Biochemist: The target is the dual-specificity RNA methyltransferase RlmN from Anaeromyxobacter dehalogenans, and the design is a 72-residue minibinder.

Target sequence: MDVLHDDTPDLRSLPQERLASLIAGLGEKPFRARQVYRWLHLRGAASLEEMTDVPRALRERLAEGTRLTTLERATEQRSADGTIKWTWRTRDGKLVESVYLPETDRKTLCVSTQVGCAVGCTFCMTGTMGLARNLEPGEIVDQVHRANRRLIELGEGEGPRPLTNLVFMGMGEPLANYRSLKVALDLLLSEDGPNFSHRHVTVSTSGLVPVMRRLGEETQVKLAVSLNATTDAQRDAIMPINRRYPLAELLRACREFPMKQGRRITFEYVMLGGVNDAPEDAERLARLLRGIPAKVNLIPYNENPGLGFAAPAPGAVERFRDLLVARNVTAVVRKNRGTDIAAACGQLAAEGGPGDPRRRAAAALTGTPAAG

Starting design: MTLNEAIEQILKEFGDILFFADLNAKIQEKLTEKEAKEFLEYLREKGVTKENSNLDKLYKLLEEFVELKKKQ

Predicted structure:
């Protein structure tokens, strides 16, 4: 029961109630717990020393019995299209990526939920990314705090928290780290913290069906699904999770997903020339989405070379989109963002194991294929 | 050792990329931090290696382990 007595707790990872209990156990009044909570999650304090209105004696006691997750900015790359990729270093030396996407009416952070390969530098592109670890809740939420503070320094946006939207489309499969993700969502949507609206928070999945149900039952956030195929044969070939949760199960979970009125599930569909981009695929996709309030993001496979795949033929993407629209399916053609700095986030990263050339090529370095 | 660190070790020692998402989620759902460390030792005691593991075997052992902990 009382894990705090056996381990050094991370203040940024604690649910609000656990933080309150910890502060009460130090003999402090409830307002002190709220005070500390607001420093951690509303103001994004990097250290206990920033908490200047918290008594020094309390700060010293916290320093003795706790730790405070604060990610260190290792790199910052800015794309020609305004996208910014940060690499943060964790306490144990792992690298976590976040991507800022400036848009006309919103400022979105793409957030990671798992560590890819600890040496996700150039020599690990071929190797070991399938041995990722889960991020702790504090490592998830601190991406937001560090990004907000950096955006203020860069003059991006207004106010103390420029970010308006979150998409969990960075490194990792978010639903595989659901315990940490759920705590992070509670902290990020809390009225005492950053207070993101659930309408502006999207969780992506490649189709971890049982956890999708939990997400829908326990949260009000939006759902995105990396679909990429219209038959099980196609999907098995490009997305191994389909062998575990076939299309019928995935789409049933989507139909059953609790939806606020007016909301839609976003389906990500990477168009691969000669693989999944035929008119028959568009017709099949429309049938698969029947009964689901859906929006389809069509993402053409771009000029970055992936082993074994080609871009769709000219006109194929528009024909595919038009067929979907003719069937009353909302479909939009999207370009990858930040390809010149390897910042393409979302489904490809969440599906990625180490050494998948197509996922790395889709994230593209400036003009050079990442994976060769 | 945190829950997530125990899961990392289990995946390093016994898993591969095809197991990662689902097994990770099930361990996180079904085991406490202490139990995940004990499950790592349980797999070692059962003679599991990276070469002889597969998803069905690991799920079976997880279910057996969970039942053993209920009896305690």
């Amino acid at each position: 029961m009382d894990v705090l007595h056996d381990d050094t707790p991370d203040l940024r990872s604690l649910p609000q109630e656990r933080l309150a209990s910890l502060i009460a156990g130090l003999g402090e009044k409830p307002f002190r717990a709220r005070q500390v909570y607001r420093w951690l999650h509303l103001r994004g304090a990097a250290s206990l020393e920033e908490m200047t209105d918290v008594p020094r004696a309390l700060r010293e006691r916290l320093a003795e019995g706790t730790r405070l997750t604060t990610l260190e900015r290792a790199t910052e790359q800015r794309s020609a299209d305004g996208t910014i990729k940060w690499t943060w270093r964790t306490r144990d030396g792992k690298l976590v990526e976040s991507v800022y996407l400036p848009e006309t009416d919103r400022k979105t952070l793409c957030v990671s939920t798992q560590v890819g390969c600890a040496v996700g530098c150039t020599f690990c592109m071929t190797g070991t990314m399938g041995l990722a670890r889960n991020l702790e809740p504090g490592e998830i939420v601190d991406q937001v705090h560090r990004a907000n503070r950096r955006l203020i320094e860069l003059g991006e946006g207004e106010g103390p928290r420029p970010l308006t939207n979150l998409v969990f489309m960075g490194m990792g499969e978010p639903l595989a780290n659901y315990r940490s993700l759920k705590v992070a969502l509670d902290l990020l949507l809390s009225e005492d913290g950053p207070n993101f609206s659930h309408r502006h928070v999207t969780v992506s999945t490649s189709g971890l069906v049982p956890v999708m149900r939990r997400l829908g039952e326990e949260t009000q956030v939006k759902l995105a699904v990396s679909l990429n195929a219209t038959t099980d044969a196609q999907r098995d070939a490009i997305m191994p999770i389909n062998r575990r949760y076939p299309l019928a199960e995935l789409l049933r979970a989507c139909r059953e997903f609790p939806m606020k009125q007016g909301r839609r599930i976003t389906f990500e569909y990477v168009m691969l020339g000669g693989v999944n981009d035929a008119p028959e695929d568009a017709e099949r996709l429309a049938r698969l989405l029947r009964g689901i309030p859906a929006k389809v993001n069509l993402i053409p496979y771009n000029e970055n070379p992936g082993l074994g795949f080609a871009a769709p033929a000219p006109g194929a993407v528009e024909r595919f989109r038009d067929l979907l629209v003719a069937r009353n399916v909302t479909a939009v053609v999207r370009k990858n963002r930040g390809t010149d700095i390897a910042a393409a986030c979302g489904q490809l990263a969440a599906e990625g194991g180490p050494g998948d050339p197509r996922r790395r090529a889709a994230a593209a370095l400036t003009g050079t294929p990442a994976a060769g | 050792m945190t829950l997530n660190e125990a899961i990392e070790q289990i995946l390093k020692e016994f898993g591969d990329i095809l197991f990662f998402a689902d097994l990770n989620a099930k361990i996180q759902e079904k085991l406490t931090e202490k139990e995940a460390k004990e499950f790592l030792e349980y797999l070692r005691e059962k003679g599991v290696t990276k070469e002889n593991s597969n998803l069905d075997k690991l799920y079976k052992l997880l279910e057996e382990f969970v039942e053993l902990k209920k009896k305690q």

How does this binder sit on the target?

Structural biologist: The predictions don't settle on a position for it. Every structure and outcome we discuss is computed, and none has been checked by experiment.

Biochemist: The first trial puts glutamine in place of the binder's Glu29. Does that improve, impair or maintain binding?

Structural biologist: It likely impairs it. The replacement removes a negative charge from helix 2, but neither version can be placed reliably on the target, so contacts can't explain the difference. The starting sequence remains our working design, the best so far and the basis for the next trial.

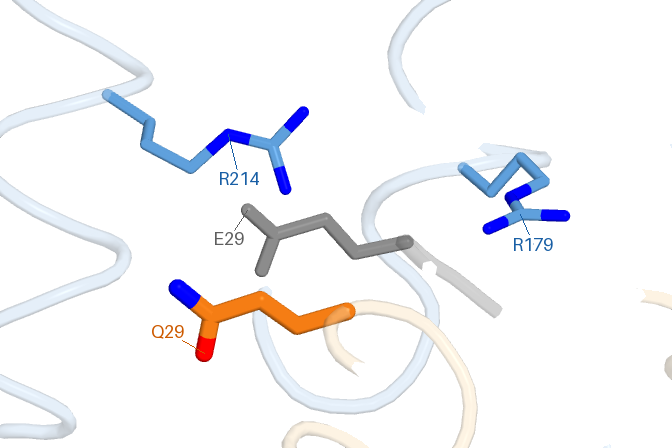
Glutamine in place of Glu29, with the old side chain in gray, the new one in orange, and the target's Arg179 and Arg214 in blue. The close-ups each come from a single predicted structure, whose polar contacts are dashed; the description keeps to bonds found in a majority of the models.

Biochemist: Any binding benefit from isoleucine in place of Leu3?

Structural biologist: Yes, a predicted benefit. The binder now takes up a definite position, with Ile3 in helix 1 resting against the target's Arg179. Isoleucine branches closer to the backbone than leucine, a shape that may better suit the hydrocarbon stretch of that arginine. Ile3 joins the working design.

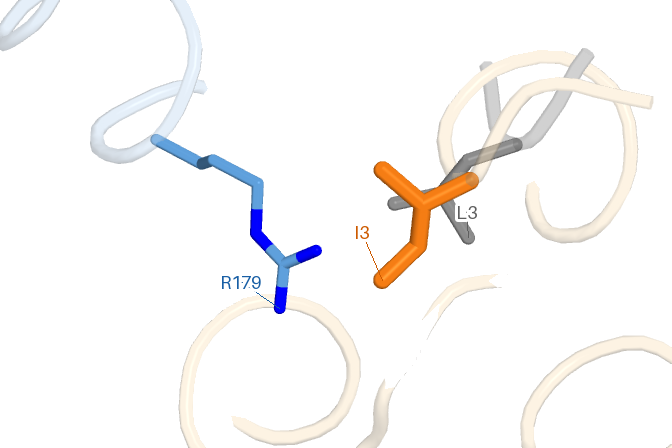
Isoleucine in place of Leu3, shown with the target's Arg179.

Biochemist: What would you expect aspartate in place of Glu8 to do to binding strength?

Structural biologist: Probably weaken it a great deal. Glu8, in helix 1, lies against the target's Arg133, and with aspartate the binder loses its defined placement. Both are acidic, so the extra reach of glutamate may be what matters. Glu8 stays.

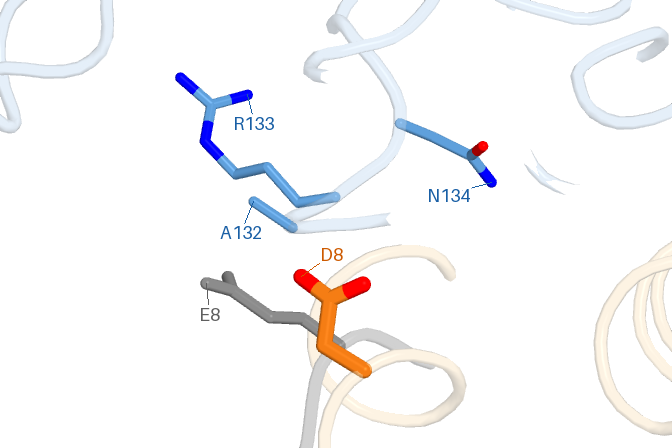
Aspartate in place of Glu8, with the target's Ala132, Arg133 and Asn134.

Biochemist: True or false: with glutamate in place of Leu31, the variant binds less tightly than the working design.

Structural biologist: True, it is predicted to bind far less tightly. Leu31 is a loop residue whose backbone hydrogen-bonds to the target's Arg179. An acid might seem a natural partner, yet the variant has no dependable binding position. Perhaps leucine holds the loop in the shape that bond needs. It is retained.

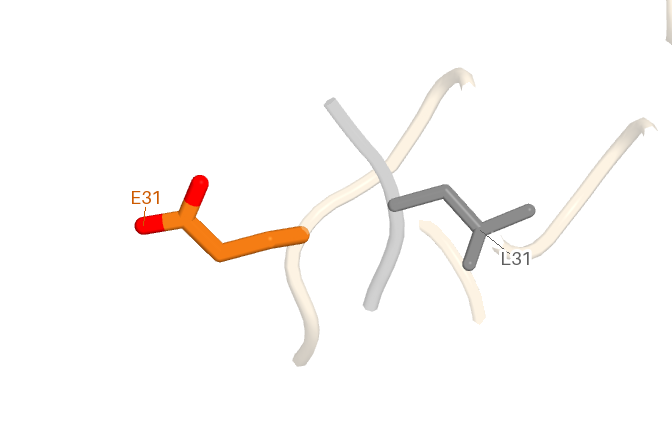
Glutamate in place of Leu31, with no target residue near enough to show.

Biochemist: Would you label phenylalanine in place of Leu18 a gain, a loss or neutral for binding?

Structural biologist: A predicted loss, so it is set aside. Leu18 sits in a loop without a consistent target contact, and with the aromatic ring the binder's placement becomes uncertain. Added bulk could disturb the loop, but the contacts give no explanation.

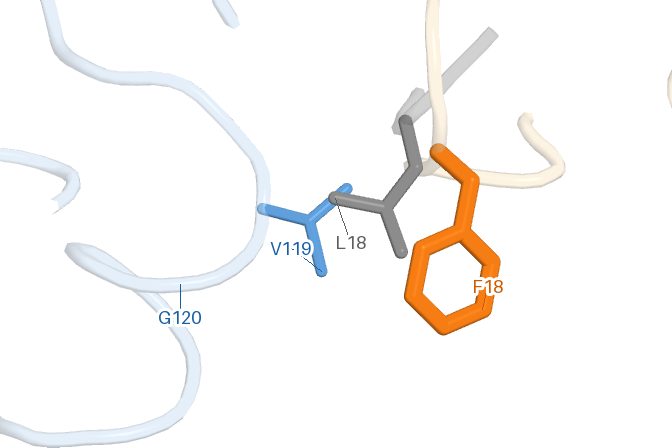
Phenylalanine in place of Leu18, with the target's Val119 and Gly120.

Biochemist: Does isoleucine in place of Phe19 improve affinity?

Structural biologist: No, predicted affinity drops sharply. This loop residue has no lasting contact with the target either, yet the variant fails to settle into place. The ring may support the binder's own structure, though that is an inference. Phe19 stays.

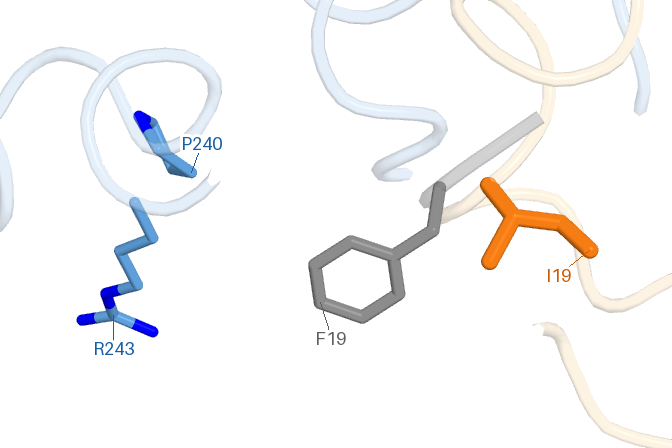
Isoleucine in place of Phe19, with the target's Pro240 and Arg243.

Biochemist: What is your estimate for tryptophan in place of Ala21: binding improved, impaired or maintained?

Structural biologist: Likely impaired. Ala21, in helix 2, just brushes the target's Val119, Ala176 and Leu208. That hydrophobic patch might seem to invite a larger side chain, but tryptophan leaves the binder without a clear position, possibly because the ring doesn't fit. The working design keeps alanine.

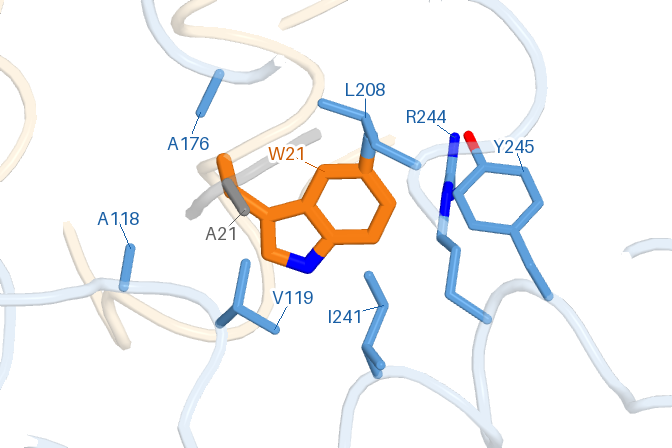
Tryptophan in place of Ala21, with target residues including Val119, Ala176 and Leu208.

Biochemist: Is there any binding benefit from methionine in place of Ala25?

Structural biologist: None. It is predicted to be a serious liability. Ala25, a turn further along helix 2, grazes the target's Leu175, Ala176, Leu208 and Val211. Methionine is hydrophobic and flexible, but no reliable complex emerges with it. Light contact may not mean there is room to fill, and Ala25 stays.

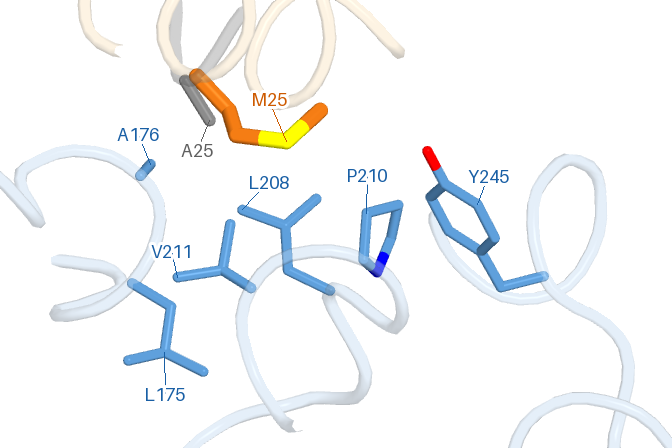
Methionine in place of Ala25, with target residues including Leu175, Ala176, Leu208 and Val211.

Biochemist: What, if anything, should proline in place of Ala21 do to binding strength?

Structural biologist: Probably weaken it. Alanine's light touch on the target's Val119, Ala176 and Leu208 again gives way to an uncertain placement. Proline lacks a backbone NH and restricts helix geometry. Taken with the tryptophan result, this suggests the position suits a small, helix-friendly residue, and alanine remains.

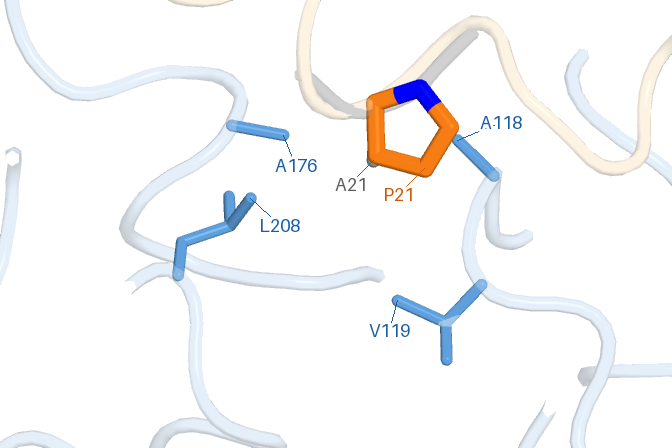
Proline in place of Ala21, with the target's Ala118, Val119, Ala176 and Leu208.

Biochemist: True or false: glutamate in place of Leu18 gives looser binding than the working design.

Structural biologist: False; modelled binding is tighter. Where leucine had no regular partner, Glu18 forms a salt bridge with the target's Arg243. The binder also shifts, bringing its Phe19 against the target's Ile241, Arg243 and Arg244. Since phenylalanine fared worse at position 18, complementary charge seems more useful there than hydrophobic bulk. Glu18 is carried forward with Ile3.

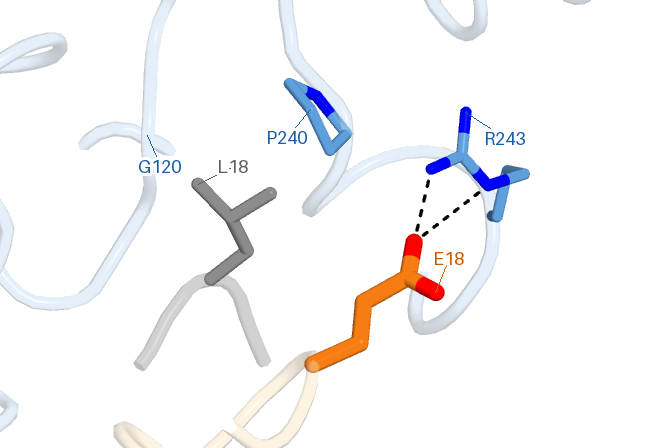
Glutamate in place of Leu18, with the target's Gly120, Pro240 and Arg243.

Biochemist: Gain, loss or neutral for lysine in place of Ile3?

Structural biologist: A large predicted loss. Isoleucine leans on the target's Arg179, whereas the lysine variant can't be placed with confidence. Lysine would bring a positive charge toward that arginine and give up the branched shape, and either could hurt. Ile3 stays.

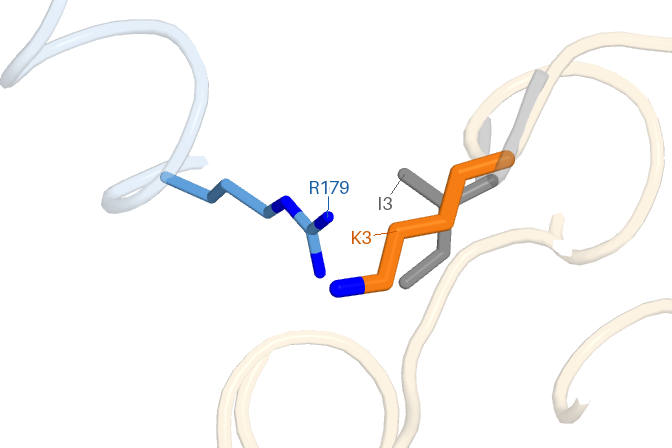
Lysine in place of Ile3, overlaid on the earlier design's pose, with the target's Arg179.

Biochemist: Can you tell me whether aspartate in place of Glu33 improves affinity?

Structural biologist: Yes, predicted affinity improves greatly. Glu33, in helix 3, only skims the target's Arg179, while Asp33 makes a salt bridge with it. The charge is unchanged, so the shorter side chain presumably holds its carboxylate in a better position. The same shortening hurt at the binder's Glu8, so the preferred length seems to depend on the site. Asp33 enters the working design.

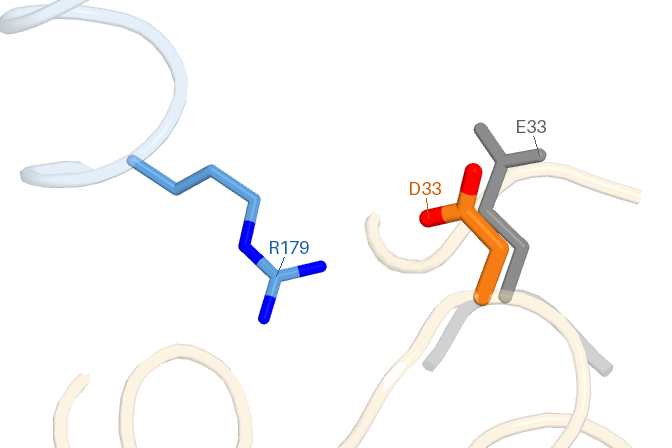
Aspartate in place of Glu33, with the target's Arg179.

Biochemist: Would isoleucine in place of Phe20 improve, impair or maintain binding?

Structural biologist: Likely impair it. Phe20, in helix 2, packs against the target's Leu131, while isoleucine meets the target's Ala118 instead. The binder's Ala21 also settles against Ala118, and its Asn24 gains a hydrogen bond to the backbone of the target's Ala176. Those additions apparently don't make up for losing the ring against Leu131, so Phe20 is kept.

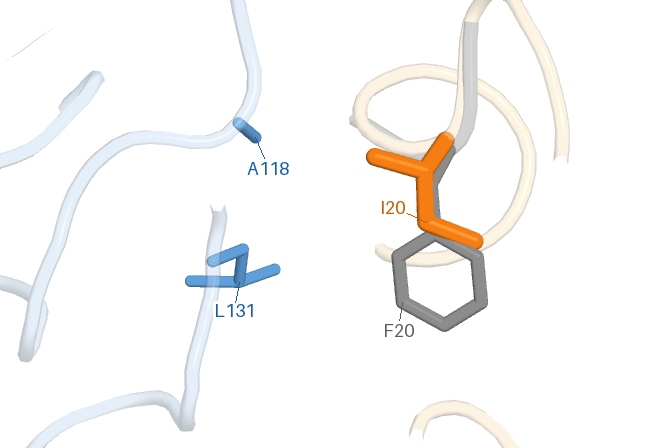
Isoleucine in place of Phe20, with the target's Ala118 and Leu131.

Biochemist: Any binding benefit from proline in place of Asp16?

Structural biologist: No real benefit or harm is predicted. Neither residue keeps up a contact with the target, and this loop position seems to tolerate proline. The working design is unchanged.

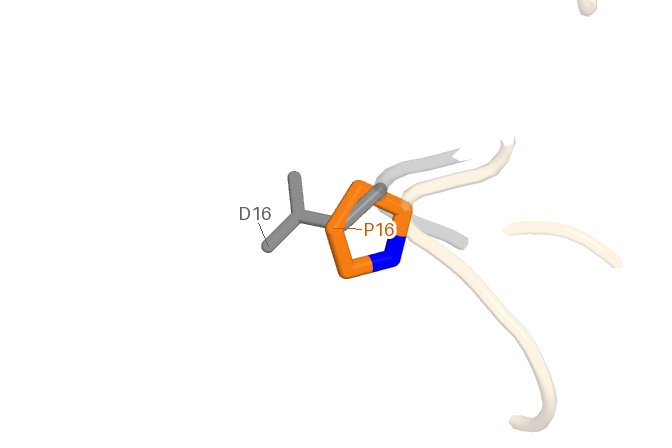
Proline in place of Asp16, with no target residue close enough to appear.

Biochemist: What do you expect glutamine in place of Glu5 to do to binding strength?

Structural biologist: Probably next to nothing. Glu5, in helix 1, lies near the target's Glu136, another negative charge. Glutamine removes that pairing and makes only glancing contact with the target's Leu4 and Glu136. The repulsion may cost little to begin with, and Glu5 stays.

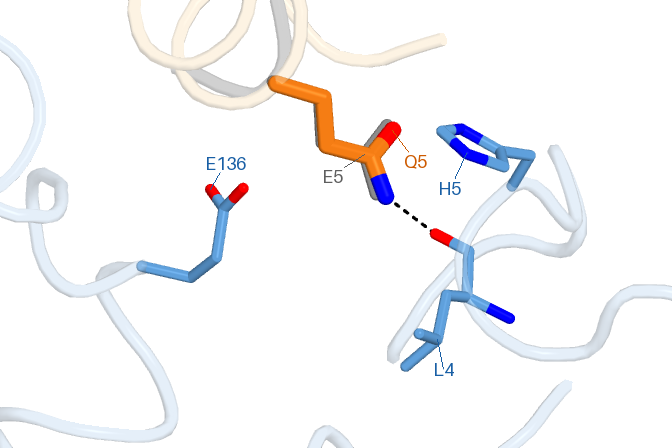
Glutamine in place of Glu5, with the target's Leu4, His5 and Glu136.

Biochemist: Which design comes out best overall?

Structural biologist: The one carrying Ile3, Glu18 and Asp33. Its predicted binding is far better than that of the starting design, and its interface is modelled with confidence.

Final design: MTINEAIEQILKEFGDIEFFADLNAKIQEKLTDKEAKEFLEYLREKGVTKENSNLDKLYKLLEEFVELKKKQ

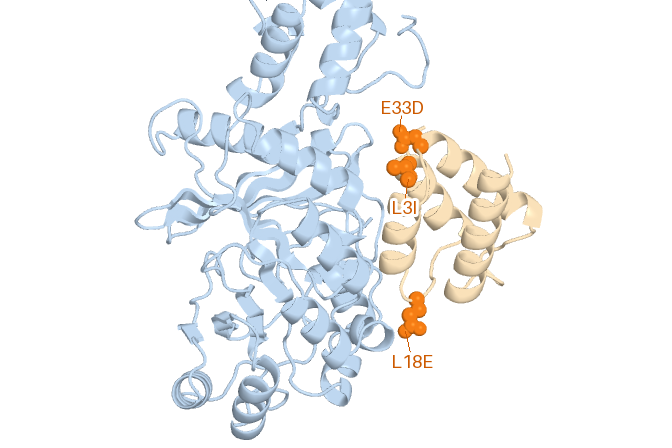
The whole final complex, with the target in pale blue, the binder in pale orange, and the side chains that differ from the start as orange spheres.

Biochemist: So what does this target want from a binder?

Structural biologist: The predictions favor well-placed partners for its arginines. The target's Arg179 takes branched hydrophobic packing from Ile3, a salt bridge from the short Asp33, and hydrogen bonds from Gln28 and the Leu31 backbone. Its Arg243 and Arg244 pair with the binder's acidic Glu18 and Asp22, respectively, with the Phe19 ring against both arginines.

Elsewhere, they favor the longer acid, Glu8, against the target's Arg133, and aromatic Phe20 against its Leu131, which the binder's Leu11 also contacts. Among the polar contacts, the binder's Asn4 hydrogen-bonds to the target's Asn134, Glu136 and Ser180. No trial tests Asn4, Leu11, Asp22 or Gln28, so their roles rest on the modelled structure alone.

The predictions disfavor a positive charge at binder position 3, phenylalanine at 18, isoleucine for the rings at 19 and 20, and glutamate at 31. Where helix 2 faces the target's hydrophobic patch, they favor keeping the small alanines, avoiding bulk at 21 and 25 and proline at 21.